Researcher: The starting design is a 64-residue minibinder against an ankyrin repeat protein from Legionella. How does it sit?

Target: MKLIEYVRSKNINEVETRLSNSYIEDKEINDAFQEACGLGYSNFVELFLNDKRVNPSSPSIQAIDYSFSPSLTDSFGLQQACYNGHLDIVDLLLKDKRSDPSAGDYRCIKLIVDKAESNNNYKQILQKLTDYCWNNYLDYRTGLGDKLSAKIDTILAKDTYNSDESYSIRHHK

Starting binder: MELTEVDRDEIGELGSVLTEEETIELMEMSEEEQAEFIKENAHKFDVNQLVILMILGRNSSARQ

In silico complex, binder last:
Amino acid sequence: MKLIEYVRSKNINEVETRLSNSYIEDKEINDAFQEACGLGYSNFVELFLNDKRVNPSSPSIQAIDYSFSPSLTDSFGLQQACYNGHLDIVDLLLKDKRSDPSAGDYRCIKLIVDKAESNNNYKQILQKLTDYCWNNYLDYRTGLGDKLSAKIDTILAKDTYNSDESYSIRHHK
Amino acid sequence: MELTEVDRDEIGELGSVLTEEETIELMEMSEEEQAEFIKENAHKFDVNQLVILMILGRNSSARQ
């Protein structure tokens, strides 16, 4: 039984045992890590992030198997966590720093901007992604272009500040 | 099939290529059938739509 099936069945003890005692190909471990991100299982994500074989920047194995561009799903764990609305997983991945929000021209942001207009959970994810980009010198505004950047500014400004002291608004204008 | 508000938003994101009914049919396919559909029809989707399809396929497989 592949490691991903133990993640799907929430069997963390078997995942721990397999990671400690079994040879597992890196692609199988990374596939299981990505599944945990997509499912929102923070205890599994923490467990995988502590294993040196995990590459949080890895693409989907499906994209590789279909011979699509490798960059299509780079940082697929982060893309899934964002799209599926798992704020706690996004926090874990950004604190870990090995996931790359700029992958696919900031695809993790592109996937959620429209959802963030009407959903506070996605708005919080968007805020965390843009704060991380600012703090790590990732110019998401150039990567996304003026139209999406203006939309993001509108979405985030509604819940921040209406004063000149608003740090994010002044820095992104 | 009964659709939530979130499911309808996801179907709308593919709406330039697939109808709502076609999207539901795709999500009800086996993993192998979905993979073949994606492989044969990838040229019809933009790159963000392809990533959405892969995520939806993973979500569908995890429910089984």
């Amino acid at each position: 039984m592949k490691l991903i099936e133990y993640v799907r069945s929430k069997n963390i003890n078997e995942v721990e045992t397999r990671l400690s005692n079994s040879y597992i190909e890196d692609k199988e471990i990374n596939d299981a890590f990505q599944e945990a991100c997509g499912l929102g299982y923070s205890n599994f994500v923490e467990l995988f992030l502590n294993d040196k074989r995990v590459n949080p920047s890895s693409p989907s194995i499906q994209a590789i198997d279909y011979s699509f561009s490798p960059s299509l799903t780079d940082s697929f764990g982060l893309q899934q966590a964002c799209y599926n609305g798992h704020l706690d997983i996004v926090d874990l991945l950004l604190k870990d720093k090995r996931s790359d929000p700029s992958a696919g021209d900031y695809r993790c942001i592109k996937l959620i901007v429209d959802k963030a207009e009407s959903n506070n959970n996605y708005k919080q994810i968007l805020q965390k992604l843009t704060d991380y980009c600012w703090n790590n010198y990732l110019d998401y505004r150039t990567g996304l272009g003026d139209k999406l950047s203006a939309k993001i500014d509108t979405i985030l400004a509604k819940d921040t500040y209406n004063s000149d002291e608003s740090y994010s608004i002044r820095h992104h204008k | 099939m009964e659709l939530t508000e979130v499911d309808r938003d996801e179907i709308g994101e593919l709406g330039s290529v697939l109808t709502e009914e076609e999207t539901i049919e795709l999500m009800e396919m086996s993993e192998e059938e979905q993979a073949e559909f994606i492989k044969e029809n990838a040229h019809k989707f933009d790159v963000n739509q392809l990533v959405i399809l892969m995520i939806l396929g993973r979500n569908s497989s995890a429910r089984q």

Modeller: Binder helix 4 lays nonpolar side chains against target Phe68, Leu72, Phe76, Tyr83 and Leu111, while its Arg58 pairs with target Asp31 and Glu35. Helix 1 meets target Tyr83, and helix 3 meets target Tyr66 and Phe68. All structures and outcomes here come from computed predictions, with no measured affinities.

Researcher: What about isoleucine 55 to tryptophan with arginine 58 to phenylalanine?

Modeller: The predicted effect is strongly negative. Binder Ile55 originally fits against target Phe76, Gln80 and Tyr83, and Arg58 supplies salt bridges. The mutant cannot be placed reliably, so crowding and lost charge pairing are only possible causes.

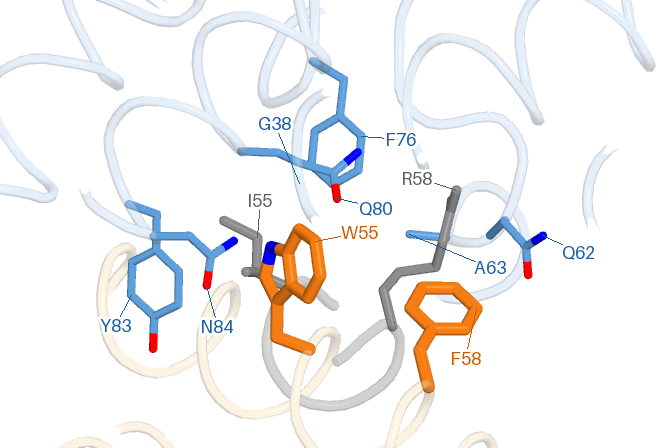
Isoleucine 55 to tryptophan and arginine 58 to phenylalanine, with old side chains gray, new ones orange, and target residues including Phe76 and Tyr83 blue. Only one of the repeated predictions is pictured each time, with dashes for its possible hydrogen bonds; the text follows the consensus of the predictions, so the two can differ.

Researcher: Valine 47 to glutamate with serine 61 to glutamine?

Modeller: The predicted effect is positive, and this becomes the working design. On helix 4, Glu47 still touches target Leu72 and adds a salt bridge to target Arg107. That pairing may help, though it isn't separated from binder Gln61, which only grazes target Arg8.

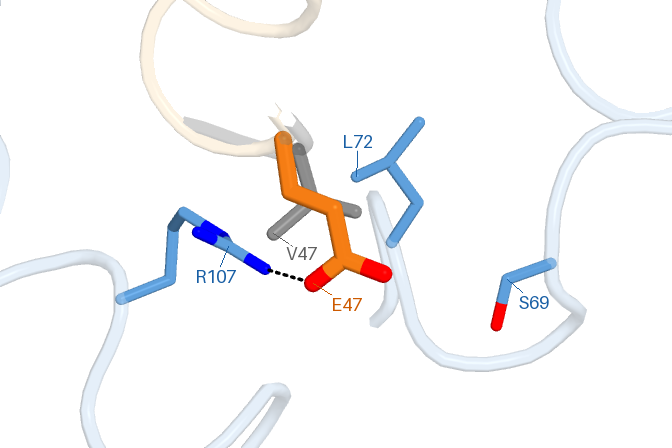
Valine 47 to glutamate, beside target Leu72 and Arg107.

Researcher: Asparagine 48 to aspartate, methionine 54 to leucine and arginine 63 to asparagine?

Modeller: Together they are predicted to be neutral, so none is kept. Binder Asp48 pairs with target Arg107 and Lys110, while binder Leu54 gains target Tyr66 but loses Gln62, Ala63 and Thr73. These shifts along helix 4 may cancel. Position 63 has no lasting contact either way.

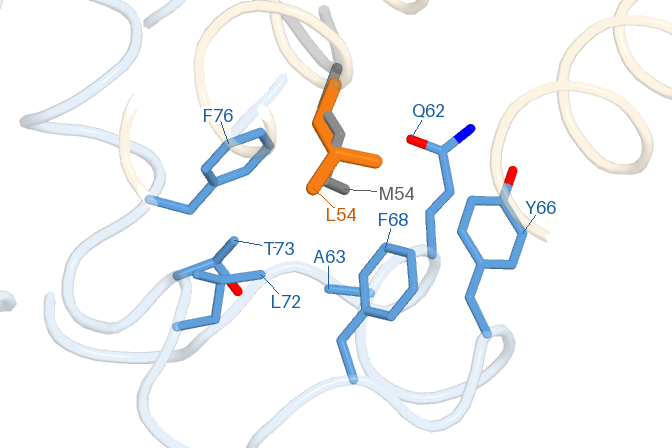
Methionine 54 to leucine, near target Gln62, Tyr66 and Phe68.

Researcher: Lysine 39 to arginine?

Modeller: Neutral in the prediction, so lysine stays. Either long, positive side chain on helix 3 rests against target Tyr66.

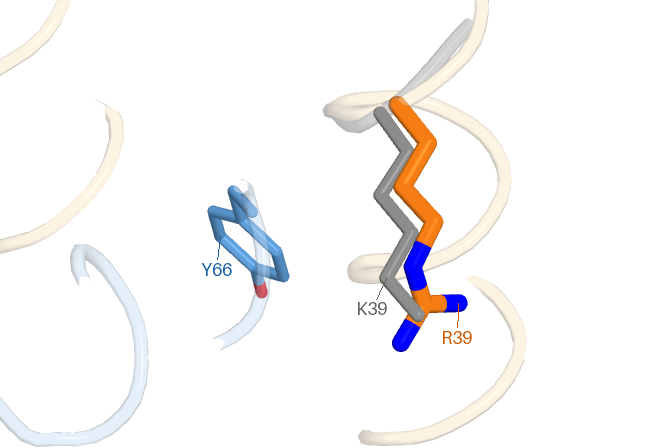
Lysine 39 to arginine, beside target Tyr66.

Researcher: Glutamate 47 to aspartate, asparagine 48 to aspartate and methionine 54 to leucine?

Modeller: The predicted effect is neutral, leaving the working design unchanged. The binder's shorter Asp47 loses its salt bridge to target Arg107, but binder Asp48 forms one, perhaps compensating. Binder Leu54 again lies against target Tyr66 and Phe68.

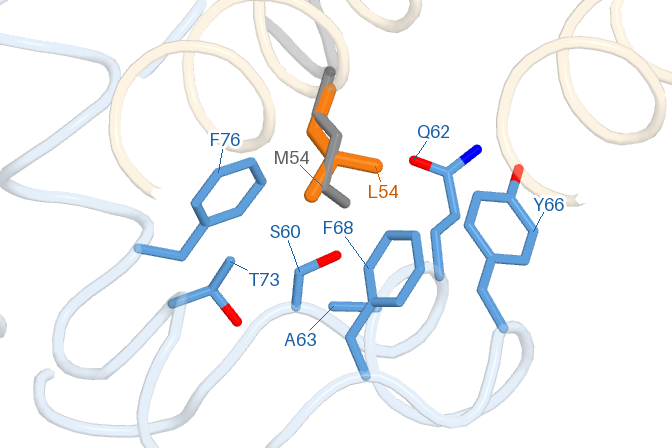
Methionine 54 to leucine, with target Tyr66, Phe68 and Phe76.

Researcher: Glutamate 31 to aspartate, alanine 35 to isoleucine and arginine 58 to valine?

Modeller: This has a large negative predicted effect. Binder Val58 loses the salt bridges to target Asp31 and Glu35 and the hydrogen bond to Asp31's backbone. That seems the likeliest cause, since helix 3 changes little: position 35 keeps target Tyr66, and position 31 loses only a glancing contact.

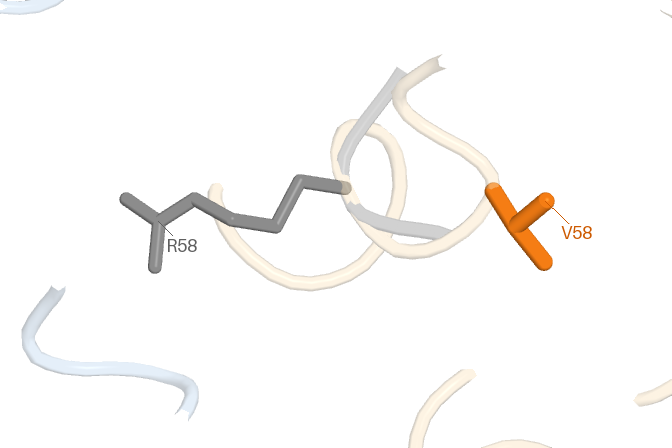
Arginine 58 to valine, with the old binder overlaid on the new pose and no target residue near enough to draw.

Researcher: Glutamate 13 to aspartate with glutamate 31 to lysine?

Modeller: The pair comes out neutral and isn't kept. On helix 1, Asp13 preserves the hydrogen bond to target Tyr83 and the salt bridge to target Lys115, so a shorter acid apparently suffices. Binder Lys31 finds no stable partner.

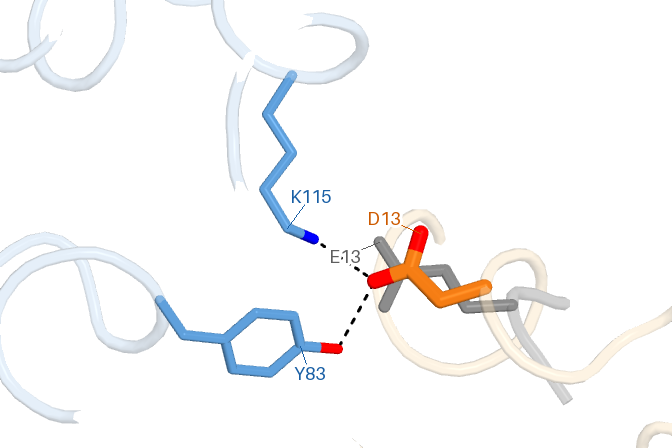
Glutamate 13 to aspartate, beside target Tyr83 and Lys115.

Researcher: Methionine 54 to tryptophan?

Modeller: No appreciable effect is predicted, so methionine stays. The ring reaches target Phe76 instead of Thr73, and binder Glu31 gains target Gln62. However, binder Leu50, Val51 and Arg58 each lose a contact, suggesting the bulk fits at its neighbours' expense.

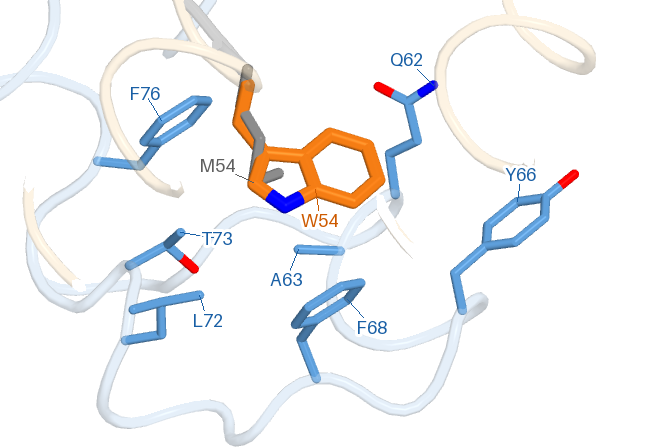
Methionine 54 to tryptophan, among target Gln62, Phe68 and Phe76.

Researcher: Just asparagine 48 to aspartate and methionine 54 to leucine?

Modeller: The predicted effect is neutral, and neither is adopted. The salt bridges to target Arg107 and Lys110 return, possibly offset by reduced packing at binder positions 51 and 54.

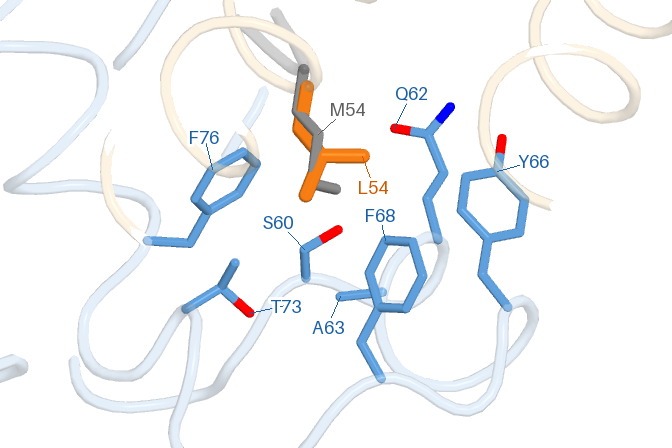
Methionine 54 to leucine, near target Ala63, Tyr66 and Phe68.

Researcher: Asparagine 48 to alanine with isoleucine 52 to asparagine?

Modeller: The prediction is sharply negative. On helix 4, Ile52 sits against target Tyr83 and Leu111, which asparagine hardly reaches. Binder position 48 makes only light contact before and after, so lost hydrophobic packing is the more plausible explanation.

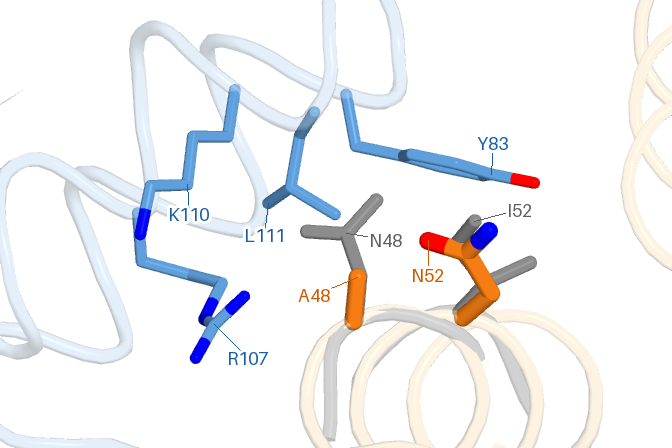
Isoleucine 52 to asparagine and asparagine 48 to alanine, with target Tyr83, Arg107 and Leu111.

Researcher: Leucine 26 to phenylalanine, leucine 50 to tyrosine and methionine 54 to leucine?

Modeller: Their predicted effect is positive, and all three enter the working design. Binder Tyr50 keeps target Phe68 and Leu72, a patch that may suit an aromatic ring. Binder Leu54 makes only faint contacts, and Phe26 on helix 2 makes no steady ones. Helix 1 gains contacts with target Tyr83, Lys115 and Asn119. This mutant alone can't divide the credit.

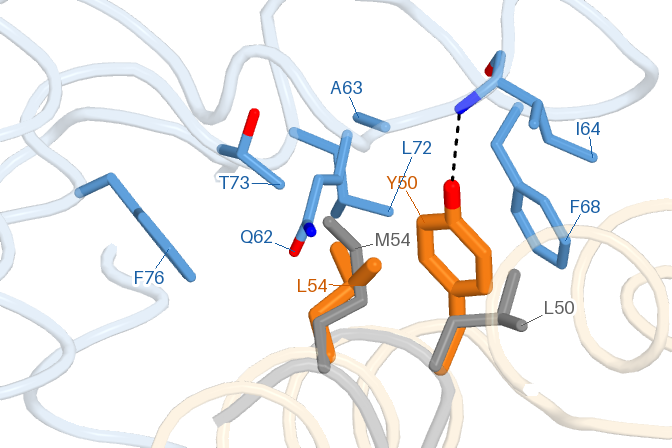
Leucine 50 to tyrosine and methionine 54 to leucine, with target Ala63, Phe68 and Leu72.

Researcher: Alanine 42 to leucine with arginine 58 to asparagine?

Modeller: A negative effect is predicted. Leu42 on helix 3 settles against target Phe68, but binder Asn58 trades the salt bridges for a hydrogen bond to target Gln80, probably a poor exchange. Helix 1 also loses its recent gains, although its Glu13 pairs with target Lys115.

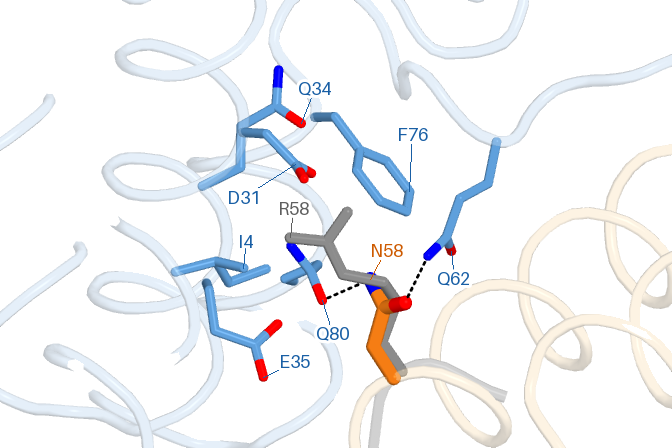
Arginine 58 to asparagine, near target Asp31, Glu35 and Gln80.

Researcher: Leucine 54 back to methionine?

Modeller: The predicted effect is negative, so leucine is preferred in this background. Methionine leans on target Gln62, while binder Glu5 loses its hydrogen bond to target Asn119. The local contacts don't explain the preference.

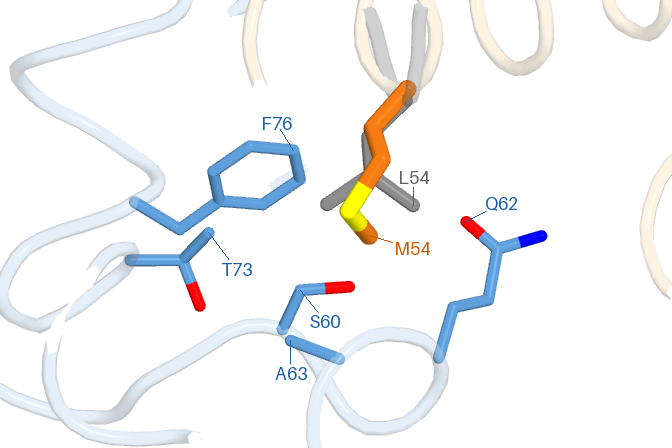
Leucine 54 to methionine, beside target Gln62, Ala63 and Phe76.

Researcher: Valine 6 to tyrosine, glutamate 13 to methionine and isoleucine 55 to leucine?

Modeller: This mutant's predicted effect is negative. Binder positions 6 and 13 both let go of target Tyr83, and binder Asp9 loses target Lys115. Binder Leu55 retains isoleucine's partners and adds target Leu111, so the cost may lie in helix 1.

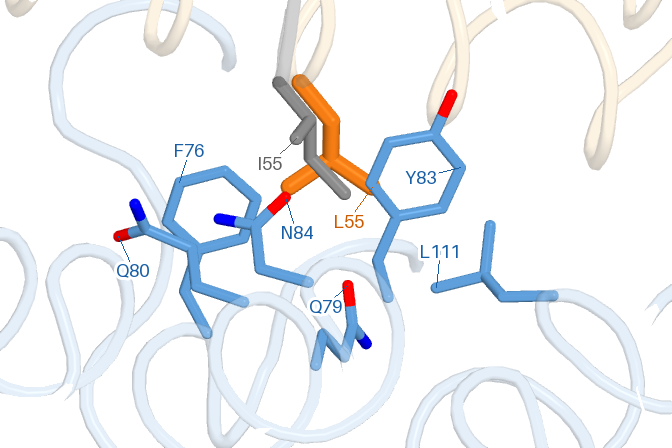
Isoleucine 55 to leucine, among target Phe76, Gln80, Tyr83 and Leu111.

Researcher: Isoleucine 52 to tyrosine with arginine 58 to tyrosine?

Modeller: Negative, by the prediction. Binder Tyr52 keeps its packing and hydrogen-bonds to target Leu111's backbone, while binder Tyr58 bonds to target Asp31 and Ser60. These gains apparently can't replace arginine's salt bridges and binder Glu13's lost hold on target Tyr83.

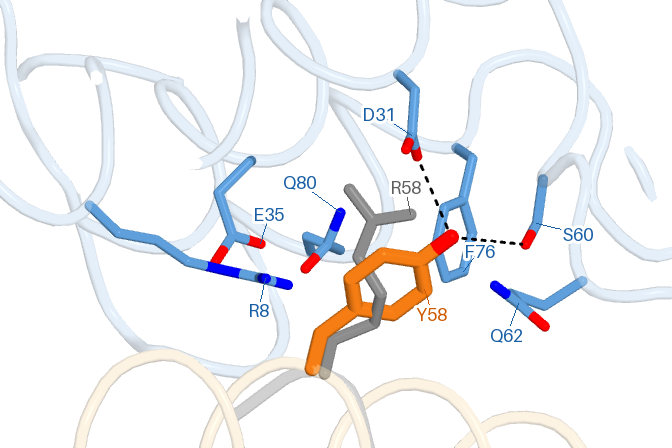
Arginine 58 to tyrosine, with target Asp31, Glu35 and Ser60.

Researcher: Glutamate 10 to alanine?

Modeller: The mutation has a positive predicted effect and joins the working design. Glutamate on helix 1 lies against target Tyr83, whereas alanine hydrogen-bonds to it through the backbone. A smaller side chain may give the tyrosine better access to the helix.

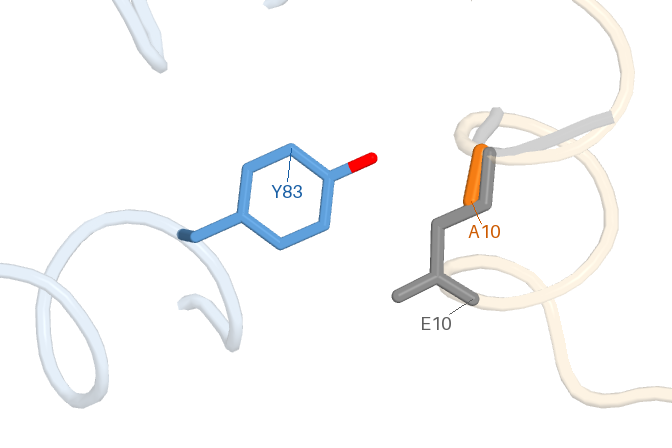
Glutamate 10 to alanine, beside target Tyr83.

Researcher: Glutamate 13 to lysine with histidine 43 to serine?

Modeller: The predicted effect is neutral, so neither is kept. Binder Lys13 leaves target Tyr83 for Asp114, while binder Asp9 takes up the tyrosine, perhaps compensating. Ser43 on helix 3 merely brushes target Ser67.

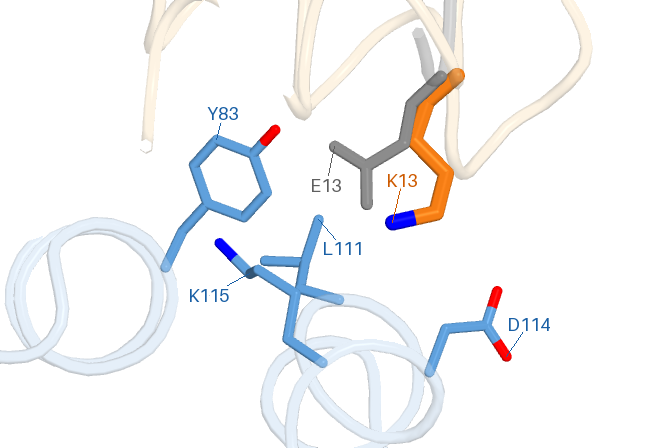
Glutamate 13 to lysine, near target Tyr83, Asp114 and Lys115.

Researcher: Which design is best overall?

Modeller: The one carrying Ala10, Phe26, Glu47, Tyr50, Leu54 and Gln61. Its interface is confidently modelled, and the predicted effect relative to the start is strongly positive.

Final binder: MELTEVDRDAIGELGSVLTEEETIEFMEMSEEEQAEFIKENAHKFDENQYVILLILGRNSQARQ

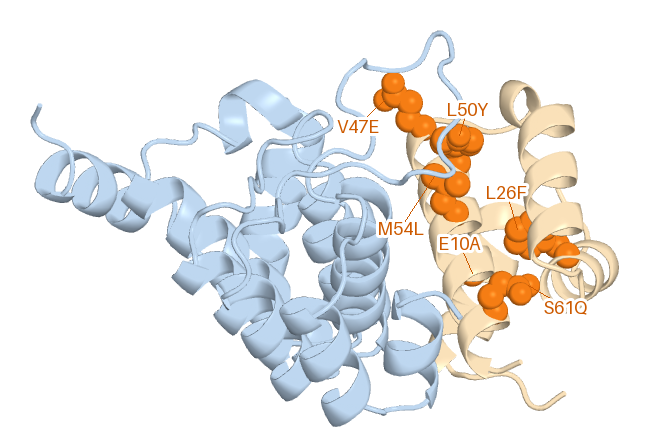
The final complex, with the target pale blue, the binder pale orange and side chains that differ from the start as orange spheres.

Researcher: What does this target want from a binder?

Modeller: The predictions favor a hydrophobic face on binder helix 4, made of Tyr50, Val51, Ile52, Leu54 and Ile55, covering target Phe68, Leu72, Phe76, Tyr83 and Leu111. Complementary charges flank it: a binder acid at 47 for target Arg107, and arginine at 58 for target Asp31 and Glu35. On helix 1, they favor small alanine at 10, with a nearby acid to hydrogen-bond to target Tyr83.

They argue against replacing binder Arg58, putting a small polar residue at 52, or stripping helix 1 of its contacts with target Tyr83, though each warning rests on mutants with several changes.